Editing a minibinder against SpaK

The starting design is an 89-residue minibinder that lays one strand alongside a strand of its target, the subtilin biosynthesis sensor protein SpaK. All structures and binding outcomes here come from computation, not experiment.

Target sequence: MNFRTVDEFENFDFNEAHIGGIEVKSGHVFLYLDNVMISAKNSCNRDIREMRTNELVLKLQDGQITSFVKGGVKVYNADGVFQREIPDEIIPAEKYEETFEMLFDKYMLEAGIKKNDETAENIYEFEIEYEEFSYLLVVKAAHDVEEWDKFMNK

Starting binder: RERRIVRALGAVSPELVEAVARILLIVGPEDARVILRDDDRDGADDEPFLAVVVRALRELRPGERVSYAVPSPRSGRLRRIIVRSLVDD

Predicted structure:
Amino acid sequence: MNFRTVDEFENFDFNEAHIGGIEVKSGHVFLYLDNVMISAKNSCNRDIREMRTNELVLKLQDGQITSFVKGGVKVYNADGVFQREIPDEIIPAEKYEETFEMLFDKYMLEAGIKKNDETAENIYEFEIEYEEFSYLLVVKAAHDVEEWDKFMNK
Amino acid sequence: RERRIVRALGAVSPELVEAVARILLIVGPEDARVILRDDDRDGADDEPFLAVVVRALRELRPGERVSYAVPSPRSGRLRRIIVRSLVDD
């Protein structure tokens, strides 16, 4: 990879990114993402504007998955009248790999980081759309590492 | 500094985004977020969907994330809204 940043998660915009893959490997959590926006504030971005990349590798170092949930849905009819509620479903660890495979080529709705300066551990949250549902993947890790090959115009 | 935010995904009109942002300011918790996905809103009556937005924001609790699905009256395609409070409980 031609470019690498550490702990610059907030300098990327993952909204509408496509999931090329998610895996746990060698004690790390990896997300492989297409259509990621890179802020002008990124330390590798020499342009004065936001740029784009494909095939970005997001590594969460020594990442521990603390929650993986298929989010429930409150279903309404077209007149705005409540119909039913589909509850949250906790994804058990033995189903993580299967579920990651289901999320191939899906959209990232939102990604966020909650920093804790006292513990030096961050909480990363990934909301991924799947049909009428969304999955929330939560990973605790000390560092995020971003690697990509090139900058593209938006 | 967490502020009320509307994020729009897909082909969402500026008018709908503005309406949801106004509702968020009036009824939303101080640091609520709304993710709006509306692939089929053109020509649809927005009033029932906006009523669901109002309900969603009034019922939102600290730290909660809730997804809502409302079919478009013309196409039956699902209009999606996710409301989220960024304040820990």

Ser67 and Ala69, in the binder's third strand, form backbone hydrogen bonds with target Lys74 and Tyr76. Around this pairing, binder arginines form salt bridges with target Glu110, Glu125, Glu127 and Glu129, while the binder's second helix rests against target Tyr76, Asp79 and Gly80. Each mutant is made from the best binder so far, called the parent.

What does D31L do in a binder loop?

Prediction: The mutant is a far poorer predicted binder. Asp31 has no steady contact with the target, yet with leucine the binder cannot be placed reliably. The contacts do not explain this; perhaps the loop needs aspartate to hold its shape.

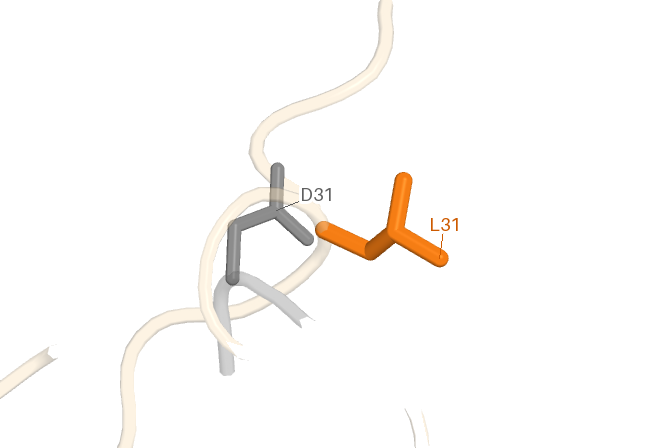
Close-up of D31L, with the old side chain gray and the new one orange; target residues, blue when shown, are too distant to appear. Here and below, any dashes link polar atoms that lie close in one sampled model; the description keeps to bonds found in a majority of the models.

What about D89N, at the binder's very end?

Prediction: The edit is predicted to be neutral, and the parent stays. Neither aspartate nor asparagine engages the target steadily, so this charge seems dispensable.

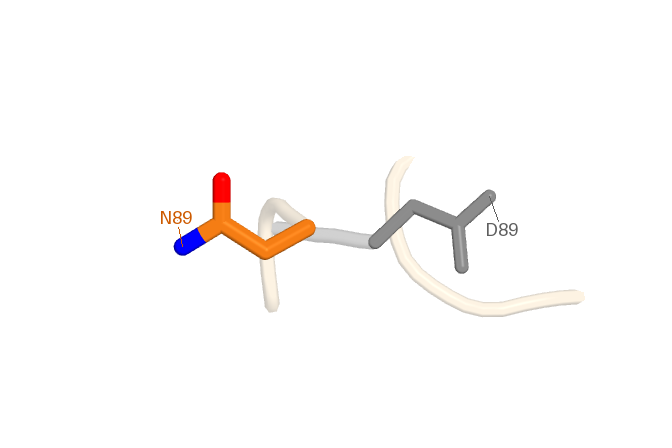
Close-up of D89N, with no target residue near enough to draw.

How does V54A fare in the second helix?

Prediction: It is predicted to boost binding, and this mutant becomes the parent. Neither side chain has a lasting target contact, though binder Arg80 now presses against target Glu129. The smaller alanine suits helices better than branched valine, so the benefit may come through the fold.

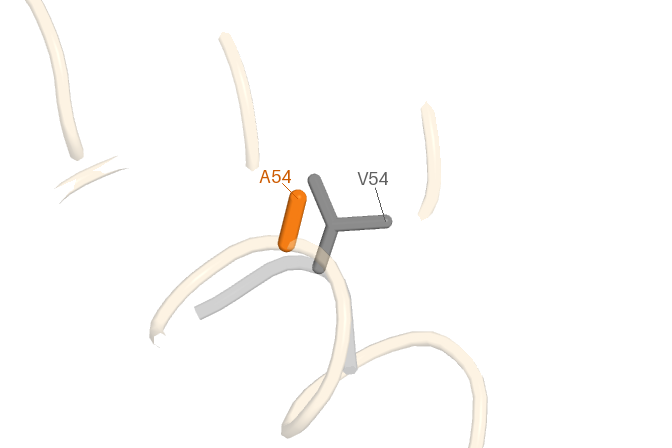
Close-up of V54A, with no target residue in range.

Does L25R, in the first helix, make a difference?

Prediction: The edit is predicted to be harmless, but brings no gain and is not kept. Neither leucine nor arginine holds on to the target here. Elsewhere, binder Arg7 gains a hydrogen bond to target Asn15, without evident benefit.

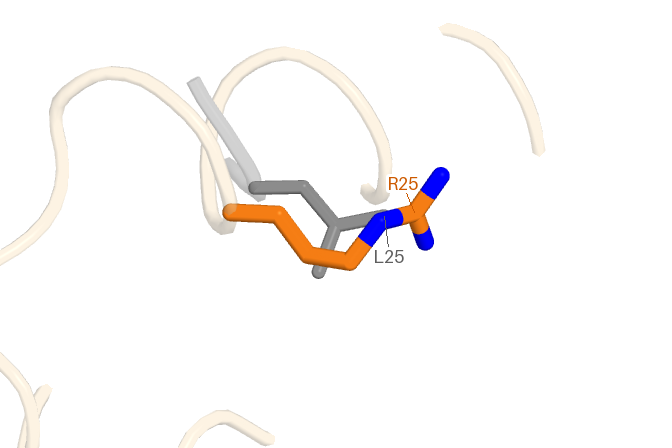
Close-up of L25R, with no target residue nearby.

What happens with A32S+S67T, in the second and third strands?

Prediction: The pair is favored by the calculation and joins V54A in the parent. Binder position 32 has no steady target contact either way. Thr67, like serine, touches target Val73 and keeps the backbone bond to target Lys74. Across the interface, binder Arg7 gains a salt bridge to target Glu110 as binder Arg84 loses one, and binder Arg65 bonds to the backbone of target Ser134. Some packing is lost too. Threonine suits strands, but this mutant alone cannot assign credit to either edit.

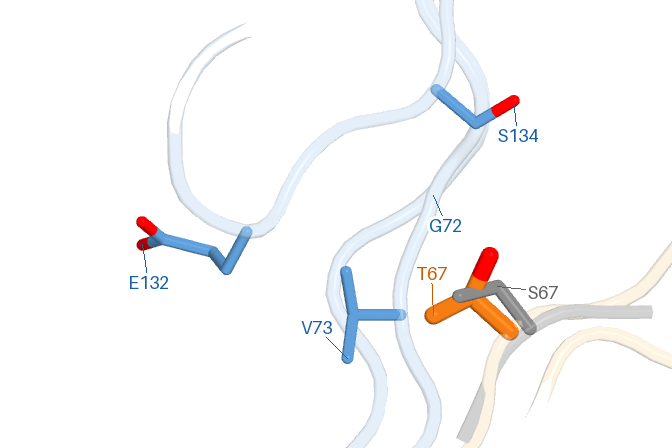
Close-up of S67T with target Gly72, Val73, Glu132 and Ser134.

What follows from R80H, in the fourth strand?

Prediction: It is predicted to diminish binding sharply. Binder Arg80 forms a salt bridge with target Glu129, bonds to the backbone of Glu131 and lies against Glu132. Histidine keeps only the Glu132 contact, probably because it is shorter and mostly uncharged.

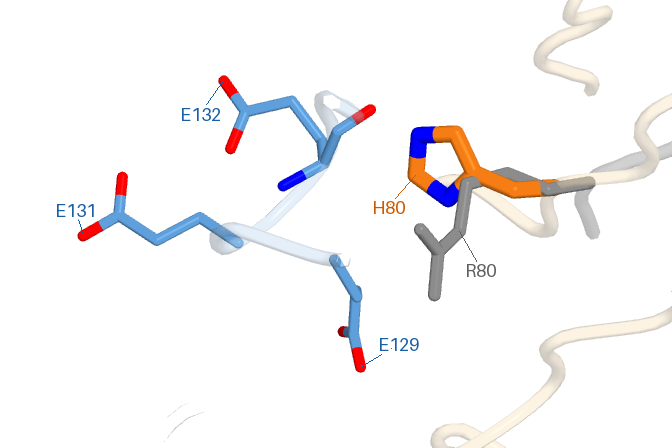
Close-up of R80H with target Glu129, Glu131 and Glu132.

How does the first strand take L9F?

Prediction: The edit is predicted to be harmful. Binder Leu9 sits against target Glu16 and Leu109, and phenylalanine reaches Asn15 as well. No lost contact explains the result, though the rigid ring may fit less comfortably.

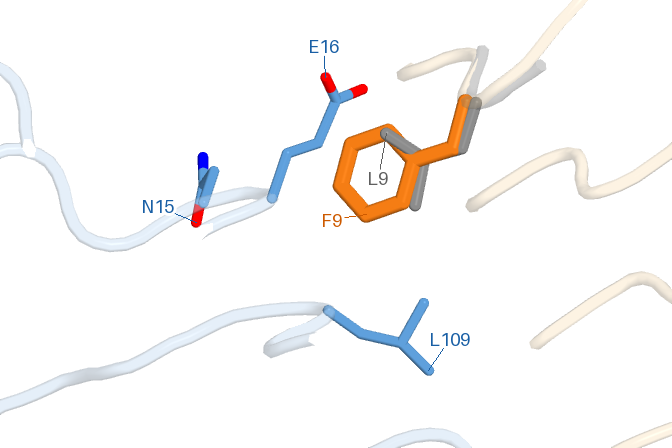
Close-up of L9F with target Asn15, Glu16 and Leu109.

And Y68F, in the third strand?

Prediction: This mutant is strongly disfavored by the calculation. Both rings lie against target Lys74 and Tyr76, while binder Arg84 loses a salt bridge to target Glu127. The hydroxyl appears to matter, although the ring's own contacts do not show why.

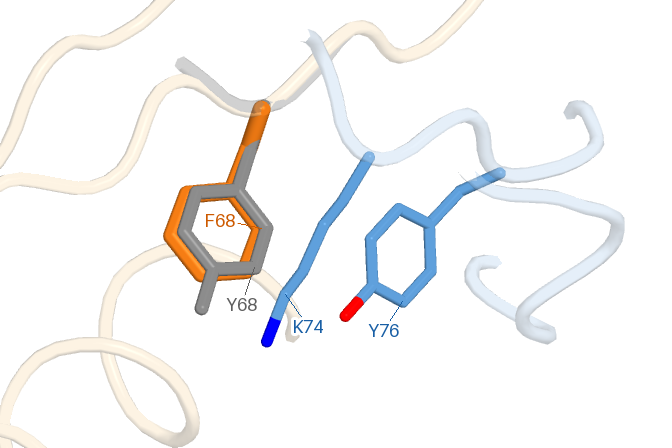
Close-up of Y68F with target Lys74 and Tyr76.

What comes of V52M+R65H, in the second helix and third strand?

Prediction: Together they are predicted to be highly deleterious. In the parent, Val52 nestles against target Tyr76 and Gly80, while Arg65 pairs with target Glu127, hydrogen-bonds to Ser134 and touches Leu136. The mutant has no dependable placement on the target. Methionine's extra length, the lost charge or both could be responsible.

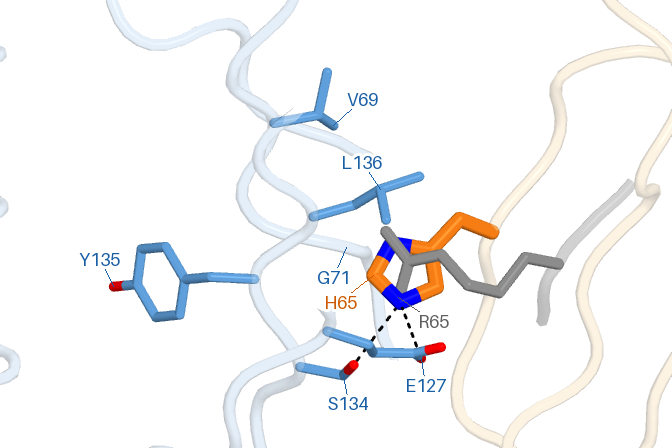
Close-up of R65H with target residues including Glu127, Ser134 and Leu136.

What does R65G do on its own in the third strand?

Prediction: It makes a poorer predicted binder. Glycine has no side chain, and the contacts with target Glu127, Ser134 and Leu136 disappear. Arginine's reach and charge seem useful here, which also fits the histidine-bearing mutant.

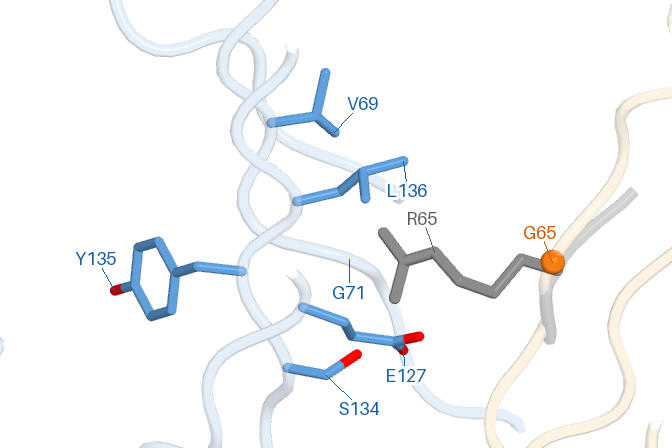
Close-up of R65G with target residues including Glu127, Ser134 and Leu136.

How does E30P play out in a binder loop?

Prediction: The edit is predicted to be beneficial and enters the parent. Neither residue contacts the target steadily, and binder Val70 loses touch with target Tyr76, so the interface offers no explanation. Proline restricts the backbone and may steady the loop.

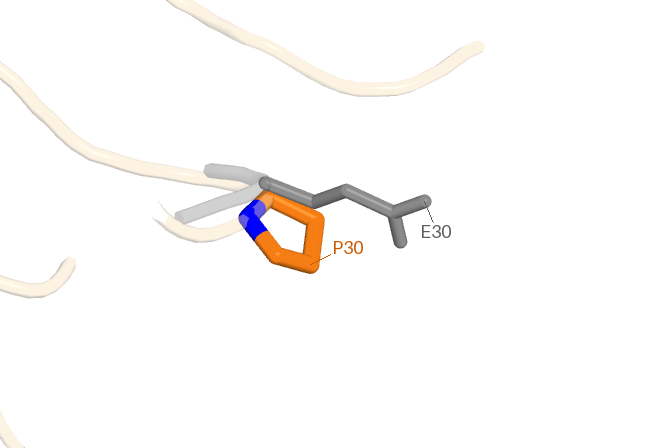
Close-up of E30P, with no target residue close enough to show.

What would you expect of L9H, in the first strand?

Prediction: It is predicted to be very harmful. In this parent, Leu9 touches only target Glu16. Histidine adds target Asn15 and Leu109, hydrogen-bonding to the latter's backbone, while binder Arg7 stops resting on Asn15. As with phenylalanine, extra contacts do not help, suggesting that rings suit this spot poorly.

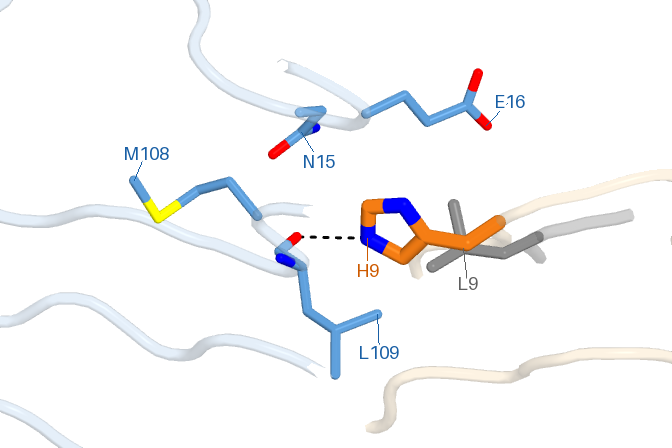
Close-up of L9H with target Asn15, Glu16, Met108 and Leu109.

What if T67S returns serine to the third strand?

Prediction: The reversal is predicted to diminish binding. The backbone bond to target Lys74 survives, but the contact with Val73 goes, as do salt bridges from binder Arg7 and Arg33 to target Glu110 and Glu127, respectively. With binder Ser32 still present, this isolates a contribution from threonine, whose methyl group may help seat the strand.

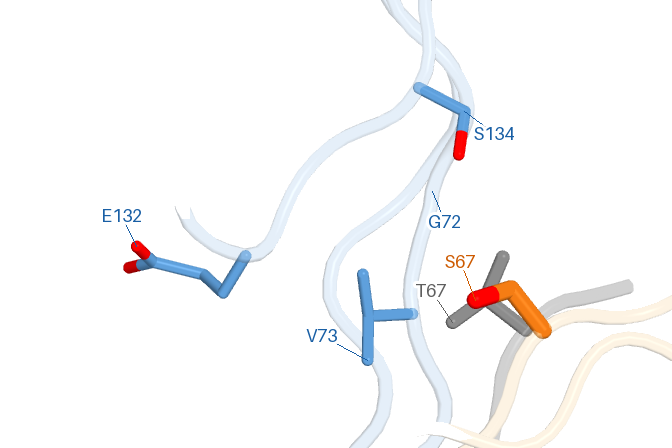
Close-up of T67S with target Gly72, Val73, Glu132 and Ser134.

Where does I82T, in the fourth strand, lead?

Prediction: The mutant is a much poorer predicted binder. Binder Ile82 only grazes target Leu109, Glu127 and Ser134. With threonine the binder sits differently, and the new residue meets target Glu132. The larger, nonpolar isoleucine may help set the binder's orientation.

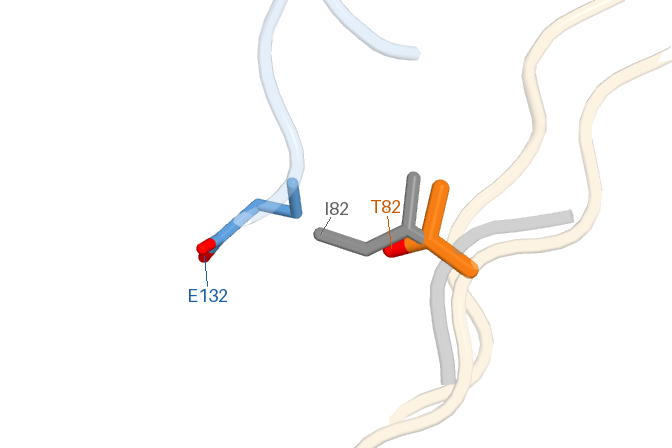
Close-up of I82T with target Glu132, the parent overlaid on the mutant's pose.

What is the effect of T67R, in the third strand?

Prediction: It is disfavored by the calculation. Arginine keeps threonine's contacts, touches target Gly71, and adds a salt bridge to Glu127 and a hydrogen bond to Ser134. However, binder Arg33 loses its bridge to target Glu127, and binder Arg7 trades target Glu110 for Asp13. The newcomer may compete for partners already in use, and like serine it lacks threonine's strand-favoring branch.

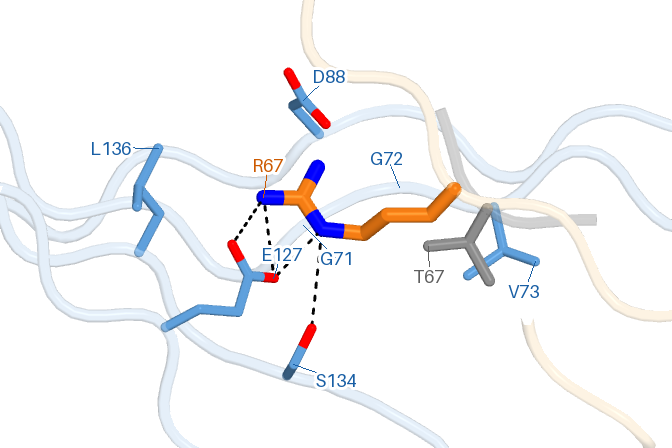
Close-up of T67R with target residues including Gly71, Val73, Glu127 and Ser134.

How does D88W fare in the binder's tail?

Prediction: The edit is predicted to be strongly deleterious. Binder Asp88 forms a salt bridge with target Lys114. Tryptophan spreads over target Lys114, Ile123 and Glu125 but cannot pair charges. Although binder Arg84 is no longer close to the like-charged Lys114, that relief and the added packing apparently fail to replace the bridge.

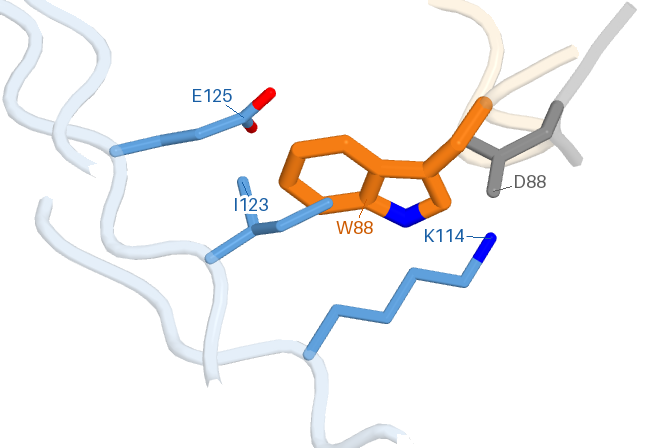
Close-up of D88W with target Lys114, Ile123 and Glu125.

The best design overall carries E30P+A32S+V54A+S67T. It is a far better predicted binder than the start, with a confidently modelled interface.

Final binder: RERRIVRALGAVSPELVEAVARILLIVGPPDSRVILRDDDRDGADDEPFLAVVARALRELRPGERVTYAVPSPRSGRLRRIIVRSLVDD

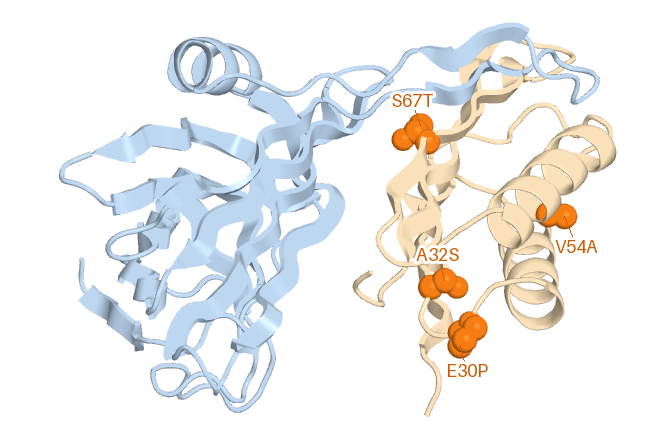
The final complex, with the target pale blue, the binder pale orange and the side chains changed by E30P+A32S+V54A+S67T as orange spheres.

What, then, does SpaK want from a binder? The predictions favor a strand whose positions 67 and 69 pair with the backbone of target Lys74 and Tyr76, with threonine at 67 and tyrosine at 68. They favor long, positive side chains facing the target's glutamates, notably binder Arg65 at target Glu127 and binder Arg80 at target Glu129. Binder Arg7, Arg33, Arg37 and Arg84 extend this network, though no edit tests them. Target Lys114 is better met by aspartate than by tryptophan at binder position 88.

Elsewhere in the binder, the predictions favor aliphatic Leu9 and Ile82 and, away from the interface, Pro30, Asp31 and Ala54. They argue against rings at position 9, shorter replacements for Arg65 or Arg80, another arginine at 67, and trading a salt bridge for bulk.